The target was a DUF3037 domain-containing protein from Comamonadaceae. Its binding site comprised residues from strands, helices and loops, and the starting design was a 93-residue minibinder.

Target sequence: MNELCLYAIARFMPFVETEEFANVGVVLFAPAQRYFGFQLLADAPQRITQFFATLQAPVFQRAMHDLREELERLPSLFAQRDATAGMALWQELIKPKSSQIRFSTERIVLTEHPAEQLPQLYRRYVTHSPLPAQPAPNPGANPAPPNAITTP

Starting binder sequence: GIIEIKIKDEDLEDVINGEDPLIIETDDYIIRVYPYEEDGYIMLEIEVLDKDGNELFPFPILFFLSKDGEQVRDVIVEDANGNEYTVRVRYRR

All structures and outcomes below were computed with a structural model and remain plausible but untested predictions. Each variant was made by mutating the best binder so far, termed the reference, and was compared with it.

## Variant 1: positions 38 and 64

Glu38 was mutated to Lys and Phe64 to Leu, and the modelled interface improved. Both positions lay in binder strands. Glu38 had hydrogen-bonded to target Thr84 but placed its negative charge near target Asp82, whereas Lys38 formed a salt bridge with Asp82 and rested against Thr84. The smaller Leu64 gave up Thr84 while still covering the target's helical residues Met87, Ala88 and Gln91. Binder Tyr41, Arg73 and Val77 gained packing against target Ala88, Gln91 and Ile108, respectively.

Better charge pairing and a closer fit may both have contributed, although their effects were not separated. This variant became the reference.

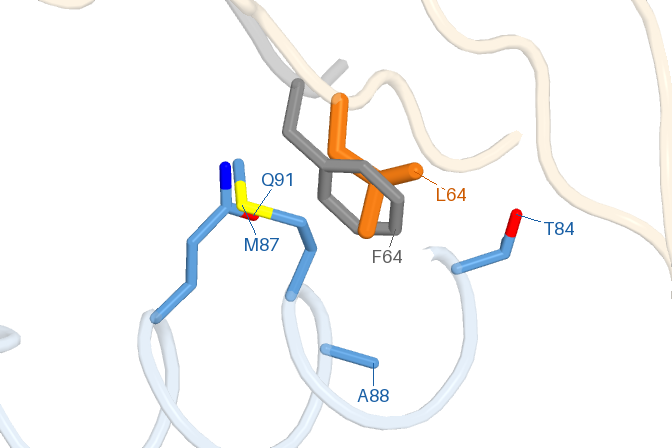
Phe64 to Leu, with the old side chain in gray, the new one in orange, and target Thr84, Met87, Ala88 and Gln91 in blue. Only one of the repeated predictions is pictured each time, with dashes for its possible hydrogen bonds; the description keeps to bonds found in a majority of the models.

## Variant 2: position 75

Val75 to Thr produced a large predicted loss. This strand residue had lain against target Glu106 and Ile108. Threonine, similar in shape but polar, kept both contacts and added a hydrogen bond to Glu106, yet the binder shifted on the target. The local contacts did not explain the loss, and Val75 was retained.

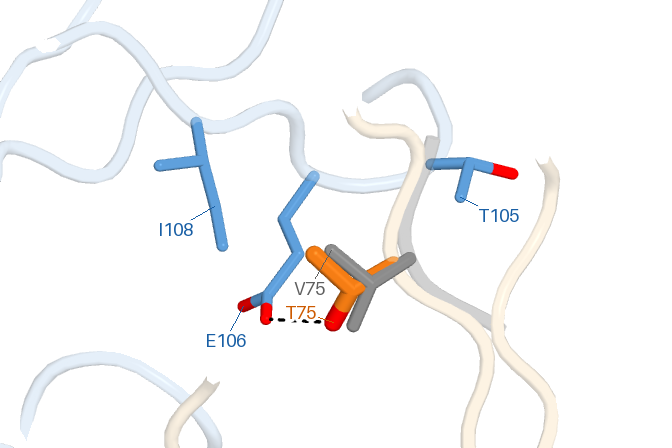
Val75 to Thr beside target Thr105, Glu106 and Ile108.

## Variant 3: position 74

Asp74 to Ile was strongly disfavored by the calculation. Asp74, in the same binder strand, had only grazed target Thr105 and Glu106. Isoleucine made fuller contact with Thr105, but the neighboring binder Arg73 lost its packing against target Gln91. The added nonpolar contact may therefore have come at the expense of the surrounding fit, and the mutation was dropped.

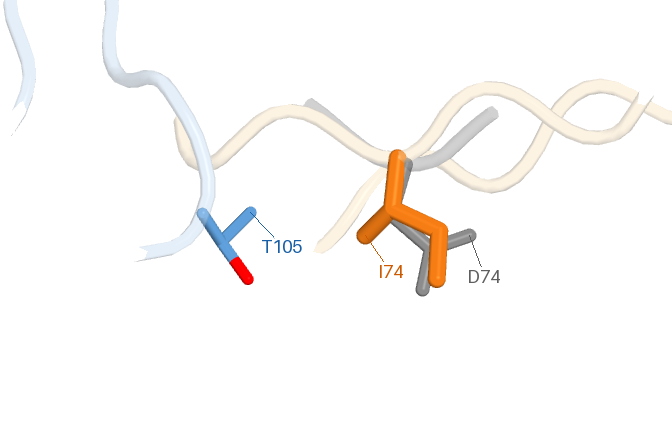
Asp74 to Ile beside target Thr105.

## Variant 4: positions 41, 58 and 73

With Tyr41 to Trp, Pro58 to Glu and Arg73 to Tyr, the modelled interface deteriorated sharply. The binder could no longer be placed reliably. In the reference strands, Tyr41 had contacted target Thr84 and Ala88, while Arg73 had made a hydrogen bond to target Gln91 and a salt bridge to Glu106. Loop residue Pro58 had scarcely reached target Leu110. Extra bulk at position 41 or lost charge at 73 could have mattered, but no mutation was isolated and none was kept.

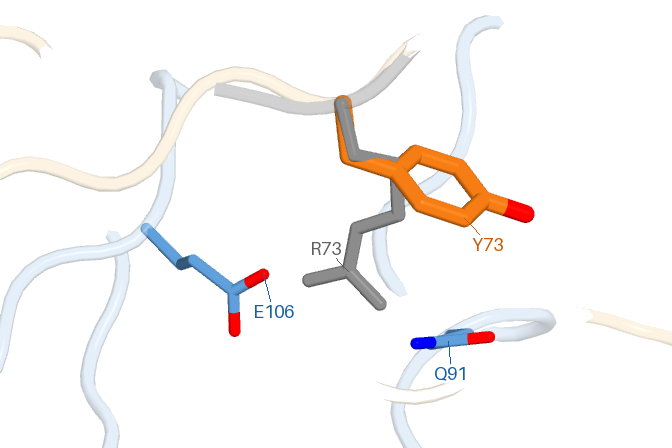
Arg73 to Tyr, overlaid on the reference pose, with target Gln91 and Glu106.

## Variant 5: positions 61, 75 and 80

Ile61 to Leu, Val75 to Thr and Ala80 to Leu together gave a predicted gain. Strand residue Ile61 had packed against target Ile108, which Leu61 only brushed. Thr75 again hydrogen-bonded to target Glu106 and contacted Glu106 and Ile108. Binder position 80, in a loop, had no consistent target contact before or after.

Because Thr75 alone had been strongly disfavored, its effect appeared to depend on context. Reshaping position 61 may have helped accommodate it beside their shared partner, Ile108. All three mutations entered the reference.

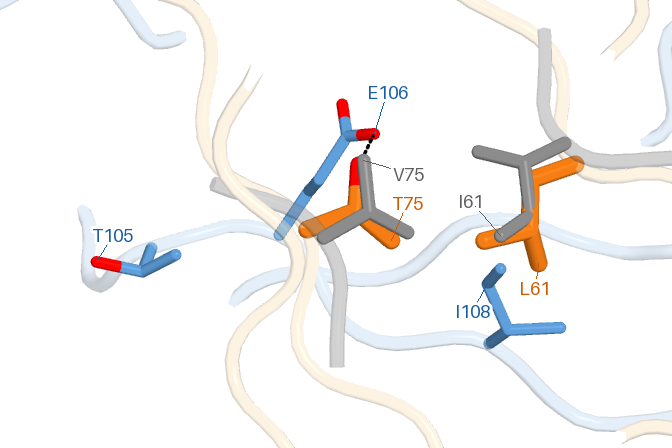
Val75 to Thr and Ile61 to Leu with target Thr105, Glu106 and Ile108.

## Variant 6: position 60

Pro60 to Lys was favored by the calculation. Both residues at this loop position made only marginal contact with target Leu4, so the contacts offered no explanation. Removing proline's backbone constraint may have let the loop settle more easily. Lys60 was carried forward.

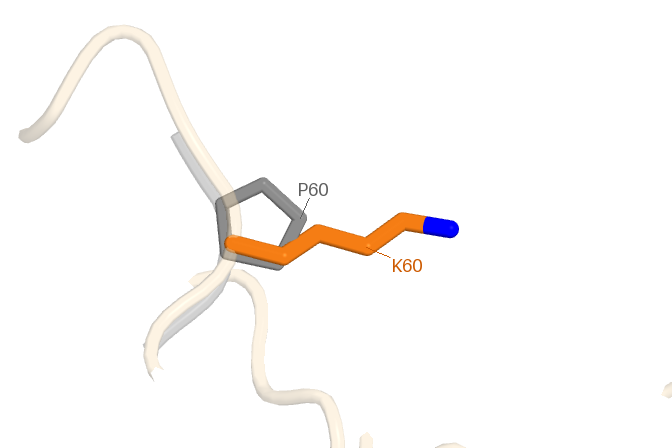
Pro60 to Lys, with no target residue near enough to be shown.

## Variant 7: position 38

When Lys38 was mutated to Phe, the modelled interface deteriorated markedly. Phenylalanine lay against target Thr84 but could not maintain the salt bridge to target Asp82. Binder Asp39 also ceased to sit near the like charge of Asp82, which evidently did not compensate. Consistent with variant 1, this suggested that a positive charge suited position 38, and lysine was retained.

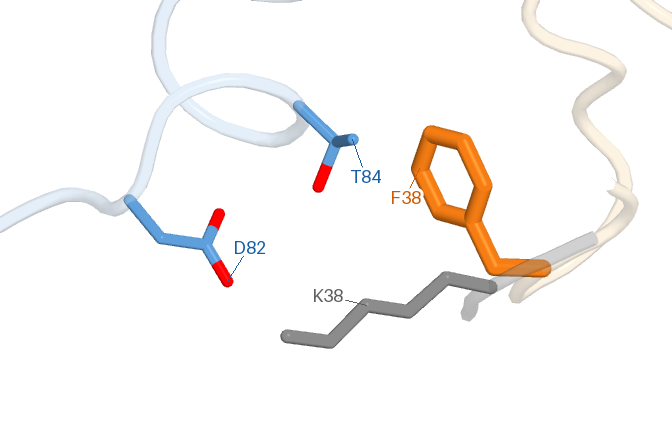
Lys38 to Phe beside target Asp82 and Thr84.

## Variant 8: position 64

Leu64 to Tyr led to a large predicted loss. Tyrosine preserved the contacts with target Met87 and Ala88 and the backbone hydrogen bond to Gln91, and added packing against Gln91. However, binder Tyr41 lost contact with target Ala88. That contact had also been absent with Phe64, suggesting that an aromatic ring here hindered close approach to the helix. The reference kept Leu64.

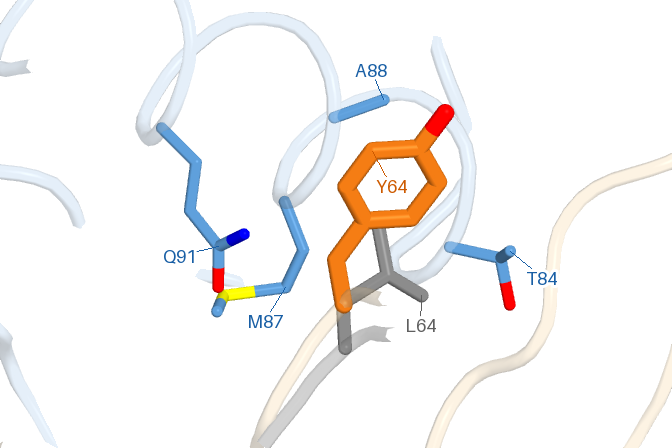
Leu64 to Tyr with target Thr84, Met87, Ala88 and Gln91.

## Variant 9: positions 64, 73 and 76

The combination of Leu64 to Tyr, Arg73 to Thr and Ile76 to Arg was heavily disfavored, and no dependable binding geometry emerged. Arg73 had hydrogen-bonded to target Gln91. Strand residue Ile76 had contacted target Thr105 and Arg107 while pairing its backbone with Glu106 and Ile108. An arginine there might be repelled by Arg107, but Tyr64 had already caused a large loss alone, leaving the other contributions unresolved. The variant was discarded.

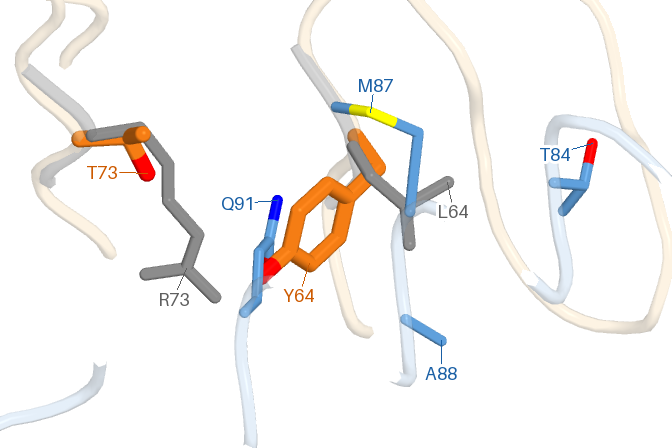
Leu64 to Tyr and Arg73 to Thr, overlaid on the reference pose, with target Thr84, Met87, Ala88 and Gln91.

## Variant 10: position 64

Leu64 to Lys caused a steep predicted loss and left the binder's placement uncertain. Leucine had covered the nonpolar side chains of target Met87 and Ala88, where burying a charge would probably be costly. Leucine was again retained.

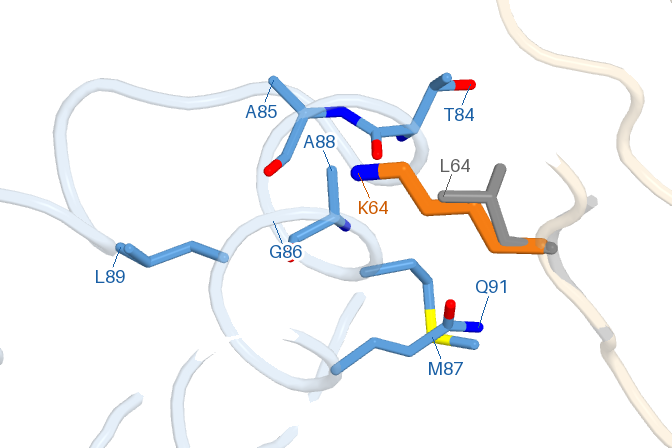
Leu64 to Lys, overlaid on the reference pose, with target residues including Thr84, Met87, Ala88 and Gln91.

## Variant 11: position 76

After mutation of Ile76 to Thr, the modelled interface deteriorated. The backbone hydrogen bonds to target Glu106 and Ile108 persisted, as did packing against Arg107, but contact with Thr105 was lost. The smaller, more polar side chain apparently covered this surface less well even with strand pairing intact, and it was not adopted.

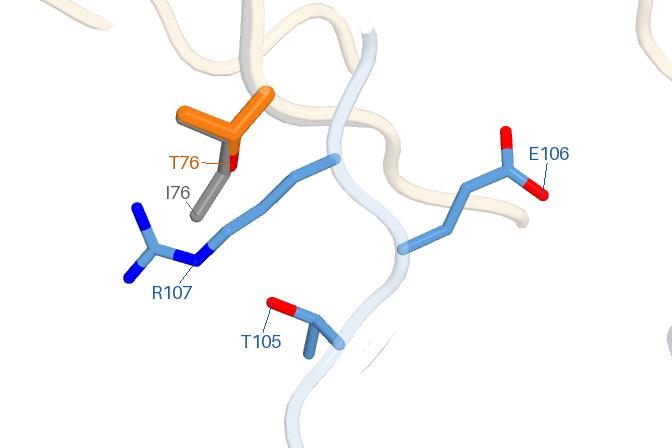
Ile76 to Thr beside target Thr105, Glu106 and Arg107.

## Variant 12: positions 58, 74 and 75

Pro58 to Glu, Asp74 to Asn and Thr75 to His produced a large predicted loss, with no trustworthy model of the complex. Pro58 and Asp74 had been peripheral, whereas Thr75 had sat directly against target Glu106 and Ile108. Histidine may have been too bulky there, although the other mutations could also have contributed. The reference was unchanged.

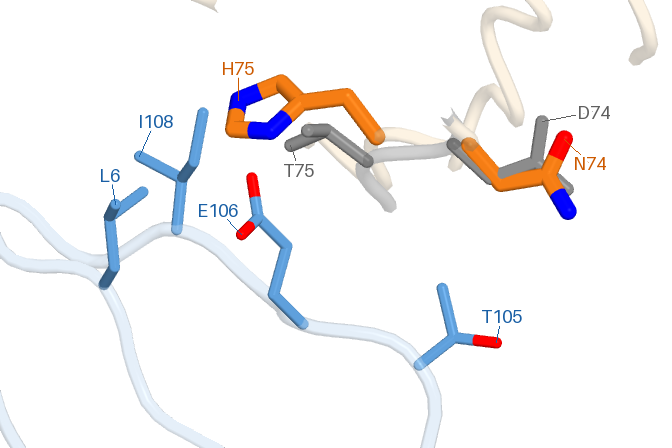
Thr75 to His and Asp74 to Asn, overlaid on the reference pose, with target Leu6, Thr105, Glu106 and Ile108.

## Variant 13: positions 38 and 76

Pairing Lys38 to Phe with Ile76 to Val was strongly disfavored by the calculation. Val76 preserved both the backbone pairing and the contacts with target Thr105 and Arg107. Phe38 again exchanged the salt bridge to target Asp82 for contact with Thr84, which could account for the result, given variant 7. The effect of valine itself remained unknown, and neither mutation was kept.

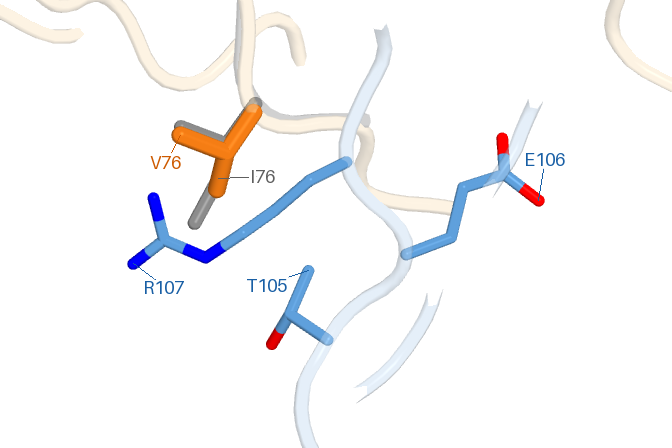
Ile76 to Val beside target Thr105, Glu106 and Arg107.

## Variant 14: positions 77 and 78

With Val77 to Met and Glu78 to Trp, the modelled interface deteriorated greatly, and the binder's orientation was unresolved. Val77 had rested on target Ile108, while Glu78 had only lightly contacted target Arg124. Enlarging two adjacent side chains may have crowded the binder strand that paired with the target. Both mutations were dropped.

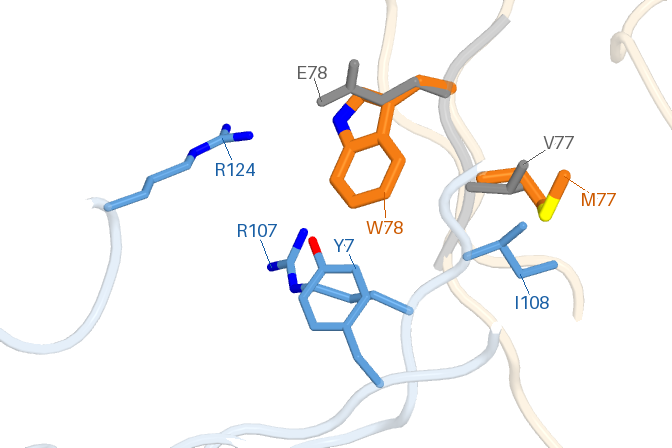
Glu78 to Trp and Val77 to Met, overlaid on the reference pose, with target Tyr7, Arg107, Ile108 and Arg124.

## Variant 15: position 59

Phe59 to Leu resulted in a large predicted loss, and the binder could not be positioned with confidence. From its loop, Phe59 had spanned target Leu4, Ile108 and Leu110. Since leucine is also hydrophobic, the result suggested that this patch required the ring's greater reach or flat surface. Phe59 was retained.

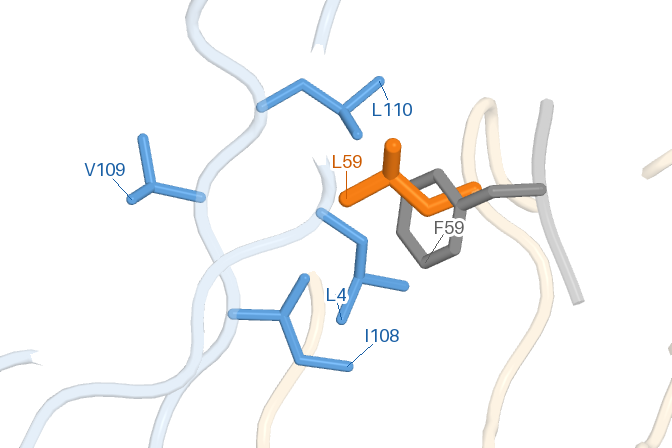
Phe59 to Leu, overlaid on the reference pose, with target Leu4, Ile108, Val109 and Leu110.

## Final design and target preferences

The best design was variant 6, which carried Glu38 to Lys, Pro60 to Lys, Ile61 to Leu, Phe64 to Leu, Val75 to Thr and Ala80 to Leu. It showed a large predicted gain over the starting binder, and its interface was modelled with confidence.

Final binder sequence: GIIEIKIKDEDLEDVINGEDPLIIETDDYIIRVYPYEKDGYIMLEIEVLDKDGNELFPFKLLFLLSKDGEQVRDTIVEDLNGNEYTVRVRYRR

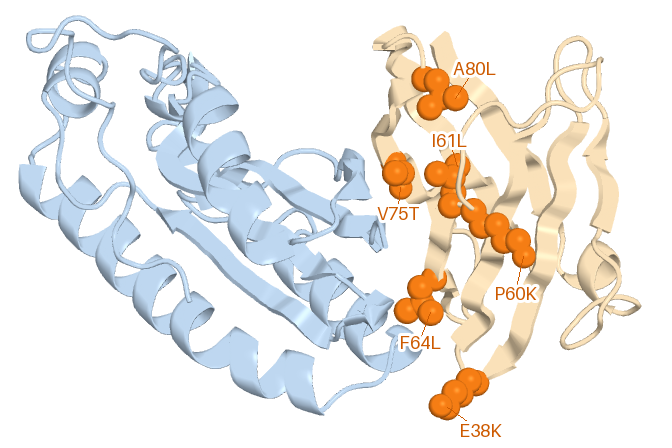
The final complex, with the target in pale blue, the binder in pale orange and side chains that differ from the start as orange spheres.

The predictions favored a binder that engaged both the strand and helical surfaces of the site. On the strand side, binder Ile76 supplied backbone pairing and nonpolar coverage, Thr75 and Val77 contacted target Ile108, and binder Glu84 formed a salt bridge with target Arg107. Aromatic Phe59 of the binder covered the adjoining hydrophobic patch. On the helical side, the calculation preferred a medium-sized aliphatic residue at binder position 64, accompanied by packing from Tyr41 and Met43 and a hydrogen bond from Arg73 to target Gln91. It also preferred a positive charge at position 38, opposite target Asp82.

The predictions argued against removing that charge, placing tyrosine or lysine at position 64, putting isoleucine at 74, or reducing Phe59 to Leu or Ile76 to Thr. Threonine at position 75 was favored only in the company of Leu61 and Leu80.